Fitting a helical minibinder to the strands of a DOMON-like domain

A surface built from β-strands sets a mixed chemical problem. Nonpolar side chains lie beside charged ones, and polar groups that a partner covers must trade their bonds to water for something comparable. Here the surface belongs to a DOMON-like domain-containing protein from Novosphingobium, and the partner is a 66-residue minibinder. All structures and shifts in binding described here are computed, not measured.

Target sequence: MGTHRLVPHPETPPSGVRSVQVRWTEFTDGRLMLRYQVDGKDALHVPDYAGRGRADELWRTTCFELFLQDVQGPGYREYNFSPSGRWAAYGFAARREGMAPVEVDPQPEISSASGEYLFVQTVVLFSPPLEATRAAGLSAVIAERDGTKSYWALAHATDEPDFHHPACFALPLGAPATR

Starting binder: MSMDEVIKLIFEVAEALFEDEQSDVLDEIEKFIKKNKDKVSPKELLRKALKKLNELWIKEYEERRR

Co-folded model of the target and the binder:
């Protein structure tokens, strides 16, 4: 549990967006809530609500993301959550390898609101595989109205933004695997 | 999810979002649930309630910033 500030990749500085943070809350029944909070709402491009459903290529504009690194080996899941209510989930056998869609049932709940300074998006995942996860990556693609696009994560490990790099999975979950 | 399960989750989210006890927020969300639960599906209630809770959080956060 806790609130985590994301860091913009040095090669993709933001323009009017000042900060992005994510609150991680686990419920006792295994549900996960993520609250993405962006300071700089007037600069942020927010896609219109399009109803809840799966879609691909959500990262082309403002999109909030979650990575769940498998407890063993190089595999992981990627989730994409759009303010439009569209989402995606993929499994990977290793960094950007073996990509396949992952069934998510029930679908994630995505809801957002804006104030004077803030944009907030809450996501509820009903059955994430947290017990089979050793670490999480938290990230966001932030599109601004002026055309700026910045890539925010817990950590960055490469000269170009790459949220799939294992070093970006910087939120440890549960006990380390035994040898 | 049943309507009862959704209502329980909405209160769990409210409690998690507002770590300090805030009876005004709980009263607001209870009033919102009463107004809407007979008009929408459980899933639509959850989406609308989460939006309302986000609005209440933003209001509190932005007021403290002043």
């Amino acid at each position: 549990m806790g609130t985590h500030r994301l860091v913009p990749h040095p090669e993709t500085p933001p323009s009017g967006v000042r900060s992005v943070q994510v609150r991680w809350t686990e419920f006792t029944d295994g549900r996960l809530m993520l609250r993405y909070q962006v300071d700089g709402k007037d600069a942020l491009h927010v896609p219109d609500y399009a109803g809840r459903g799966r879609a691909d290529e959500l990262w082309r504009t403002t999109c909030f993301e979650l990575f769940l690194q498998d407890v063993q080996g190089p595999g992981y899941r990627e989730y994409n959550f759009s303010p439009s209510g569209r989402w995606a989930a993929y499994g990977f056998a290793a960094r950007r390898e073996g990509m396949a869609p992952v069934e998510v049932d029930p679908q994630p709940e995505i809801s957002s609101a804006s104030g004077e300074y803030l944009f907030v998006q809450t996501v509820v995942l009903f059955s994430p595989p947290l017990e089979a996860t050793r670490a999480a990556g938290l990230s966001a693609v932030i599109a601004e109205r002026d055309g700026t696009k910045s890539y925010w994560a817990l950590a960055h490990a490469t000269d170009e933004p790459d949220f799939h790099h294992p070093a970006c999975f910087a939120l440890p979950l549960g006990a380390p695997a035994t040898r | 999810m049943s309507m009862d399960e959704v209502i329980k989750l909405i209160f769990e989210v409210a409690e998690a979002l507002f770590e300090d006890e805030q009876s005004d927020v709980l009263d607001e969300i209870e009033k919102f649930i009463k107004k809407n639960k007979d008009k929408v599906s459980p899933k639509e209630l959850l989406r609308k309630a989460l939006k309302k809770l986000n609005e209440l959080w933003i209001k509190e956060y932005e007021e403290r910033r002043r």

The binder's first helix lies against target F27, R31, M33 and R35. Its third helix follows the target strand from E109 to S114 and reaches the loop beyond. Each variant is made from, and compared with, the best design so far, called the working design. All changes are in the binder.

The L17→I + L46→A + L50→R substitutions are predicted to reduce affinity sharply. Binder R50 forms a salt bridge with target E109, but A46 gives up the leucine's packing against E109 and F126, and I17 only grazes target M33 and R35. The new ion pair apparently cannot repay the lost packing.

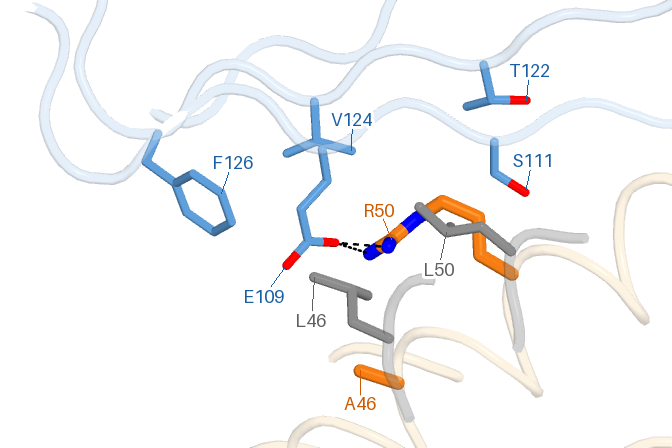
L50→R and L46→A near target E109, V124 and F126, with old side chains gray, new ones orange and target residues blue. In every panel, a dashed line is a polar contact in that particular model; the text goes by what most predictions agree on, which may be fewer bonds.

Given L50→V + I58→W + E62→H, the binder is expected to bind far worse. No reliable placement emerges. In the working design, I58 rests on target A113, S114 and V120, while E62 hydrogen-bonds to the target backbone from E116 to L118. Bulky rings may fit poorly there, though no single change can be blamed.

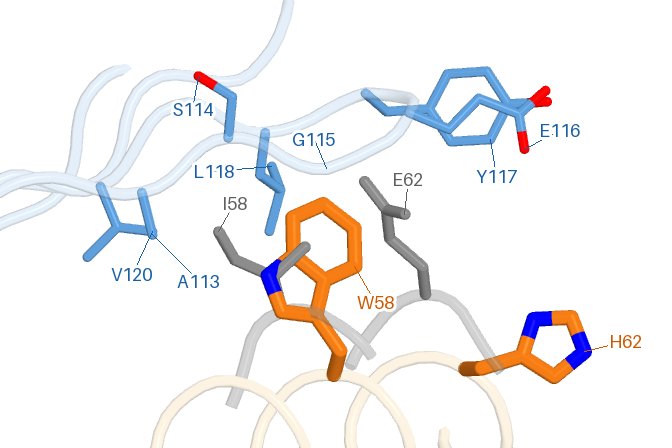
I58→W and E62→H beside target A113 through L118 and V120.

L17→S + L50→Q is probably neutral, by prediction. The backbone of S17 hydrogen-bonds to target R35, and Q50 bonds to target T122 and the backbone of E109. These polar contacts seem to offset the loss of two leucines. With no gain, the starting design stays in place.

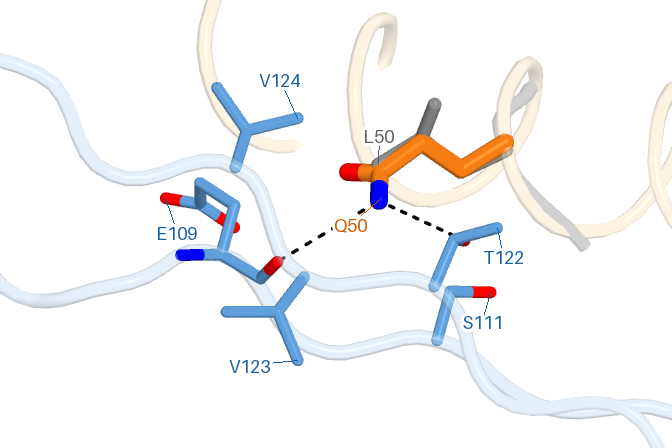
L50→Q among target E109, S111, T122 and V124.

The E19→P + E21→N + K43→M substitutions greatly reduce predicted affinity, and leave the binder's position uncertain. Proline removes the carboxylate that pairs with target R23 and restricts the backbone of a binder loop. Either effect could matter, as could the accompanying changes.

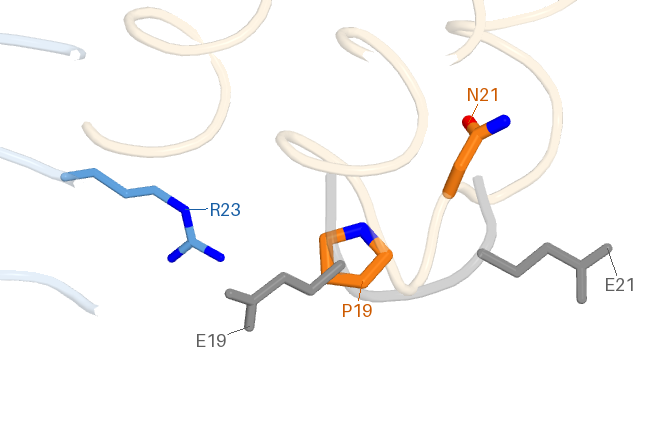
E19→P and E21→N near target R23, with the variant overlaid on the working design's pose.

With K43→M + W57→Y, the binder is expected to bind no differently. M43 removes a positive charge near target R52 and lies against E109 and F126, while Y57 hydrogen-bonds to target R35 as well as Q37. The contacts look favorable and do not explain the lack of gain.

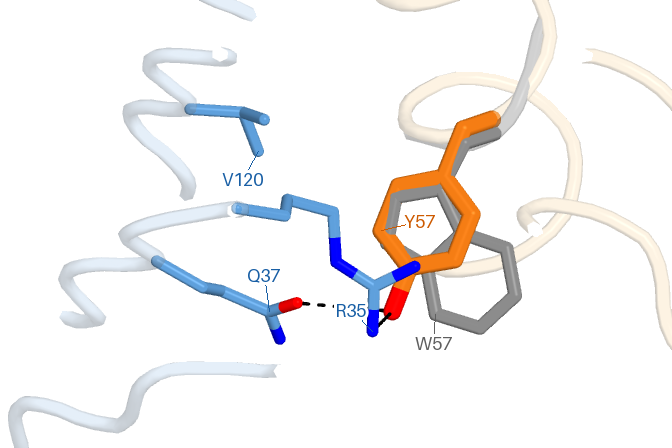
W57→Y beside target R35, Q37 and V120.

E19→D + R47→M is modelled as a neutral pair of changes. The shorter D19 loses the salt bridge to target R23. M47 gives up the arginine's contact with target Y49 and only brushes E109 and S111. Neither original side chain appears essential.

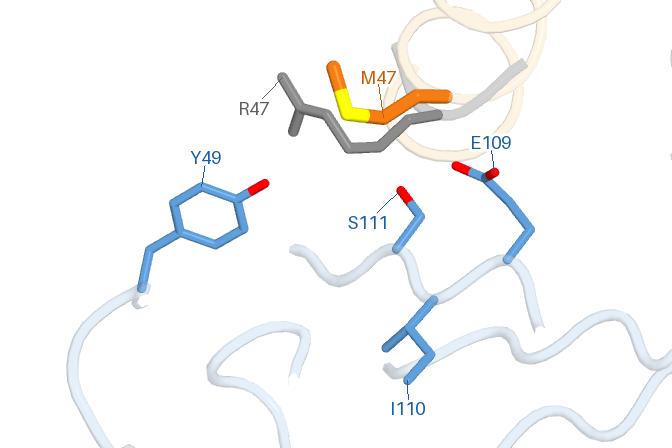
R47→M near target Y49, E109 and S111.

The A16→E + N54→L + E62→Q substitutions are computed to weaken binding severely, with no dependable complex. Leucine cannot reproduce the hydrogen bonds from binder N54 to target T122 and the S111 backbone, and E16 brings bulk and charge near target F27 and M33. Both are plausible costs, but the three changes are not separated.

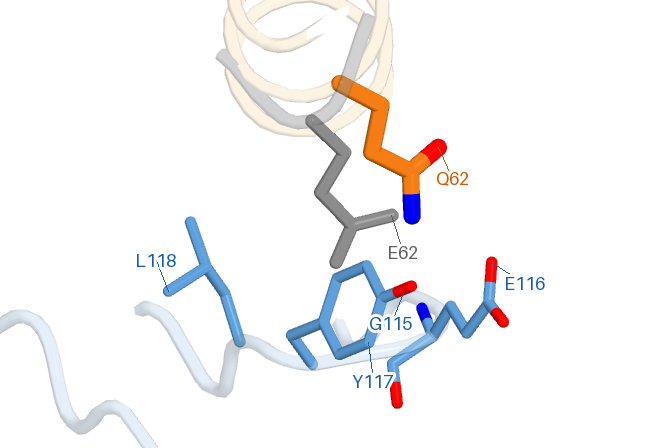
E62→Q at target G115 through L118, superimposed on the working design's pose.

If the binder receives Y61→R + R65→W, it is predicted to bind worse. R61 scarcely reaches target L118, on which the tyrosine rests. W65 keeps contact with target Y117 but loses the salt bridge to D39. Either loss could account for the decline.

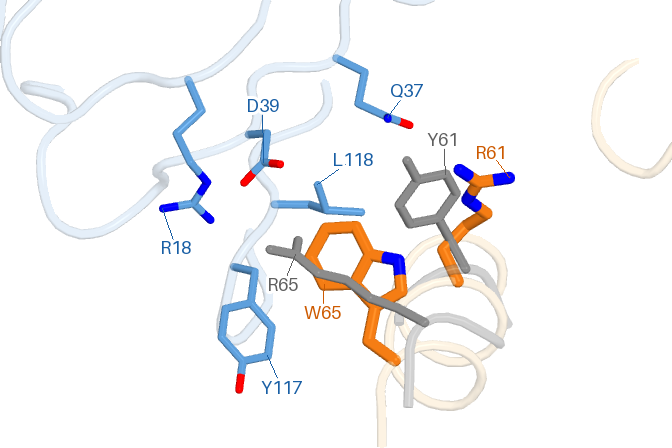
Y61→R and R65→W near target R18, D39, Y117 and L118.

L9→Q + R47→H + N54→L gives a much poorer binder in the prediction, with no settled orientation. Binder L9 normally lies against target R31, and R47 against Y49 and E109. Two severe losses now share N54→L, which suggests, without isolating it, that leucine suits the polar groups of target S111 and T122 poorly.

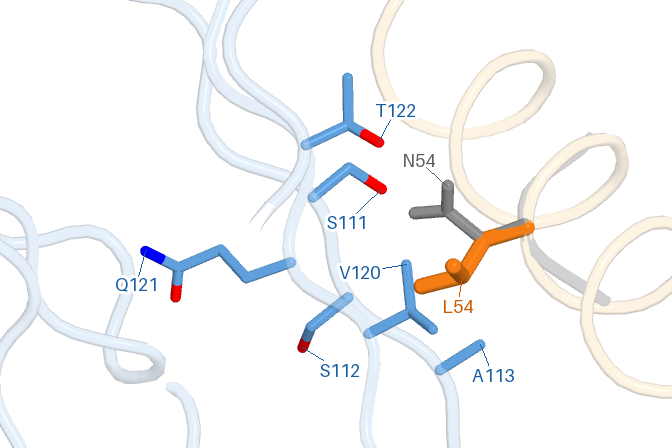
N54→L near target S111, S112, V120 and T122, overlaid on the working design's pose.

The R47→V + N54→Q + W57→E substitutions leave predicted affinity about level. Q54 hydrogen-bonds to target S111 and T122, and E57 forms a salt bridge with target R35, while V47 retains little contact. Binder position 54 evidently can hold a longer side chain that still offers hydrogen bonds.

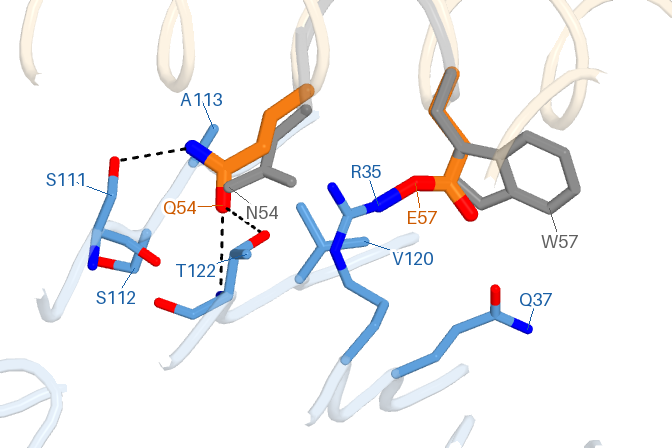
N54→Q and W57→E among target R35, Q37, S111 and T122.

Given K43→M + N54→S + Y61→W, the binder is expected to bind far more weakly, and it cannot be placed with confidence. Since M43 is tolerated in an earlier variant, suspicion falls on the other two. Serine may be too small to replace asparagine at target S111 and T122, or tryptophan too large beside target L118.

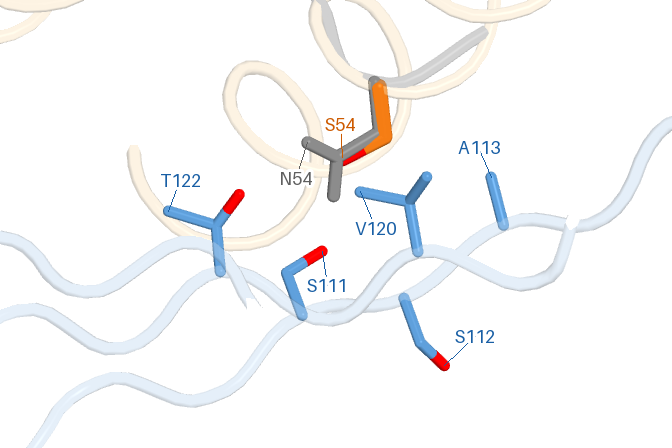
N54→S near target S111, V120 and T122, superimposed on the working design's pose.

L17→G + N54→T is predicted to make a better binder. T54 keeps a hydrogen bond to target T122 and adds packing against S112 and V120. Threonine carries both a hydroxyl and a methyl group, which plausibly suits this partly polar patch. G17 trades side-chain contact with target M33 and R35 for a bond from its own backbone to R35. The credit cannot be divided, and both changes enter the working design.

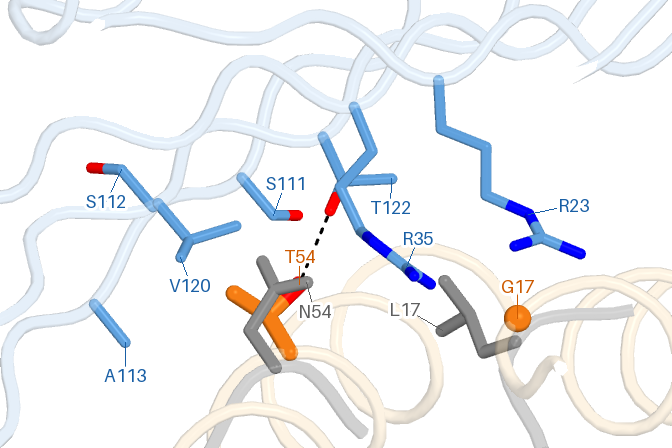
N54→T and L17→G with target R23, R35, S112, V120 and T122.

The M1→D + G17→D + W57→Q substitutions lower computed affinity steeply. D1 pairs with target R31, and D17 with target R23 and R35, but Q57 loses the tryptophan's packing against target R35 and V120. The binder shifts, and its E12 and A16 leave target F27. The added salt bridges seem to come at the expense of the overall fit.

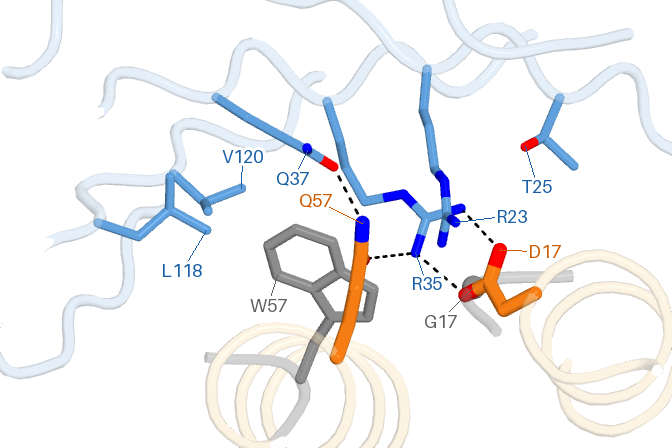
W57→Q and G17→D near target R23, R35, Q37 and V120.

With E19→Q + L50→M, the binder is predicted to bind about as well as before. Q19 lets go of target T3 and R23, while M50 stays on target V124 and exchanges E109 for T122. The salt bridge from binder position 19 again looks dispensable.

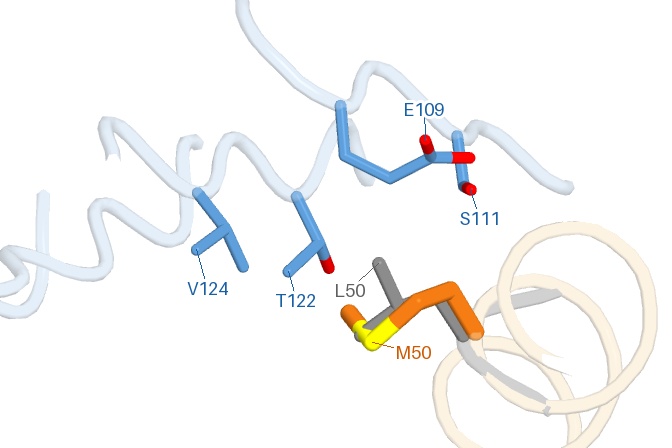
L50→M among target E109, S111, T122 and V124.

E19→P + E55→R + E62→R is modelled as a far worse binder, with no convincing bound arrangement. Arginine at 62 might seem a match for target E116, but the original glutamate bonds to that loop's backbone, presumably accepting hydrogen bonds as arginine cannot. Proline at 19 also recurs from an earlier severe loss, so the cause remains open.

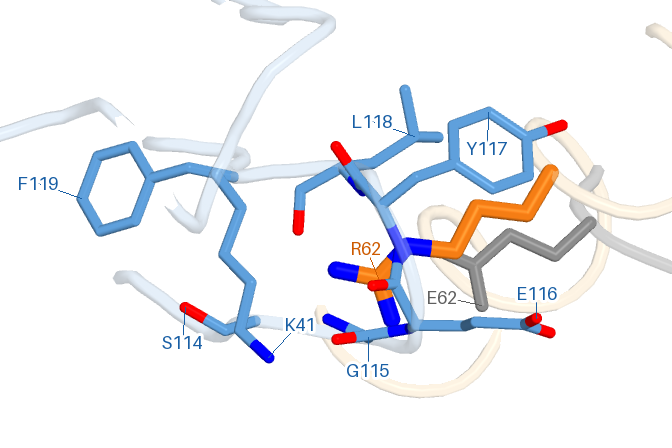
E62→R near target K41 and S114 through F119, overlaid on the working design's pose.

The E12→D + E62→Q substitutions are neutral with respect to predicted affinity. D12 still touches target F27, and Q62 preserves the bonds to the target backbone at E116, Y117 and L118. Hydrogen bonding therefore seems to matter more than charge at 62, and the earlier loss involving E62→Q more likely stems from A16→E or N54→L.

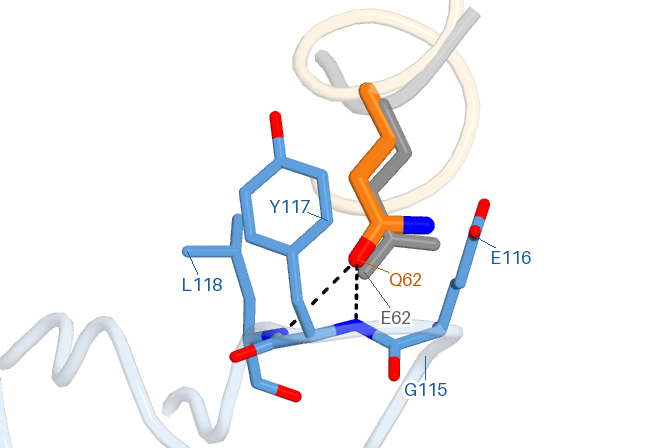
E62→Q against target G115, E116, Y117 and L118.

If the binder is given L50→T + R65→Q, its binding is expected to stay much the same. T50 keeps contact with target E109 and meets S111 and T122 in place of V124, while Q65 settles against target Y117. The exchanges appear to balance, and neither is carried forward.

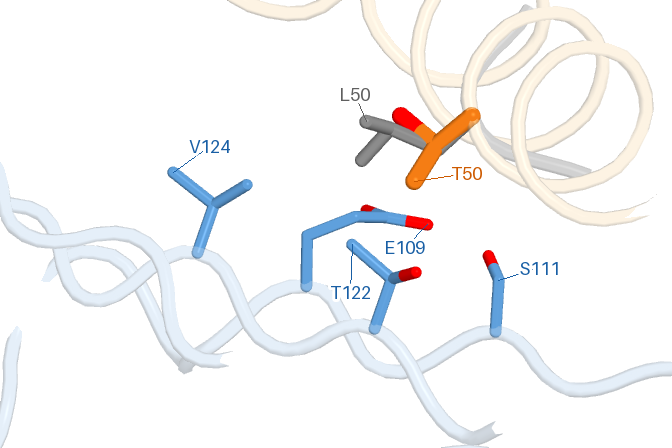
L50→T beside target E109, S111, T122 and V124.

L9→F + L46→F + K51→Q yields a better binder by prediction. F9 keeps the leucine's contact with target R31 and extends to F27 and V124. F46 adds target V124 to its contacts with E109 and F126. Q51 retains the bond to the target's S112 backbone and gains contact with S111, and binder R47 now forms a salt bridge with target E109. Fuller coverage of the nonpolar patch by two rings is a reasonable explanation, although Q51 may contribute. All three changes are kept.

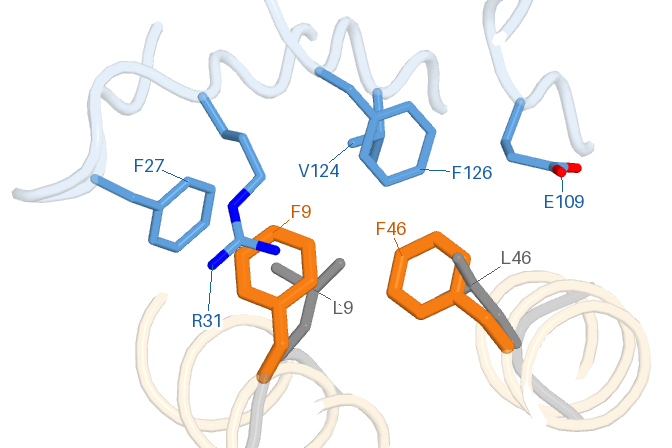
L9→F and L46→F against target F27, R31, E109, V124 and F126.

The best design overall carries L9→F + L17→G + L46→F + K51→Q + N54→T. It is predicted to bind better than the starting design, and its interface is modelled with confidence.

Final binder: MSMDEVIKFIFEVAEAGFEDEQSDVLDEIEKFIKKNKDKVSPKELFRKALQKLTELWIKEYEERRR

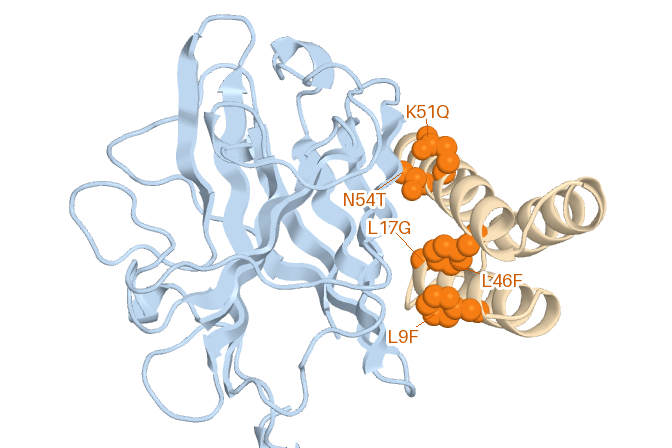
The whole final complex, with the target pale blue, the binder pale orange and side chains that differ from the start as orange spheres.

The predictions favor a binder that covers the target's nonpolar patch at F27, M33, V124 and F126 while satisfying the polar groups along the neighboring strand and loop. Phenylalanines at binder positions 9 and 46, supported by V13, supply the cover, and come with glutamine at 51. Position 54 does best with a side chain that both hydrogen-bonds to target T122 and packs against V120, with threonine favored in company with glycine at 17. Binder I58 and Y61 provide packing near the target loop, whose backbone is held by either glutamate or glutamine at 62. Position 50 is more permissive, accepting leucine, methionine, glutamine or threonine, and 57 accepts tryptophan, tyrosine or glutamate against target R35.

The same predictions disfavor variants with proline at binder position 19, alanine at 46, leucine or serine at 54, tryptophan at 58, arginine or tryptophan at 61, and histidine or arginine at 62, though each is seen only alongside other changes. They also argue against giving up packing to gain salt bridges with the target's charged residues.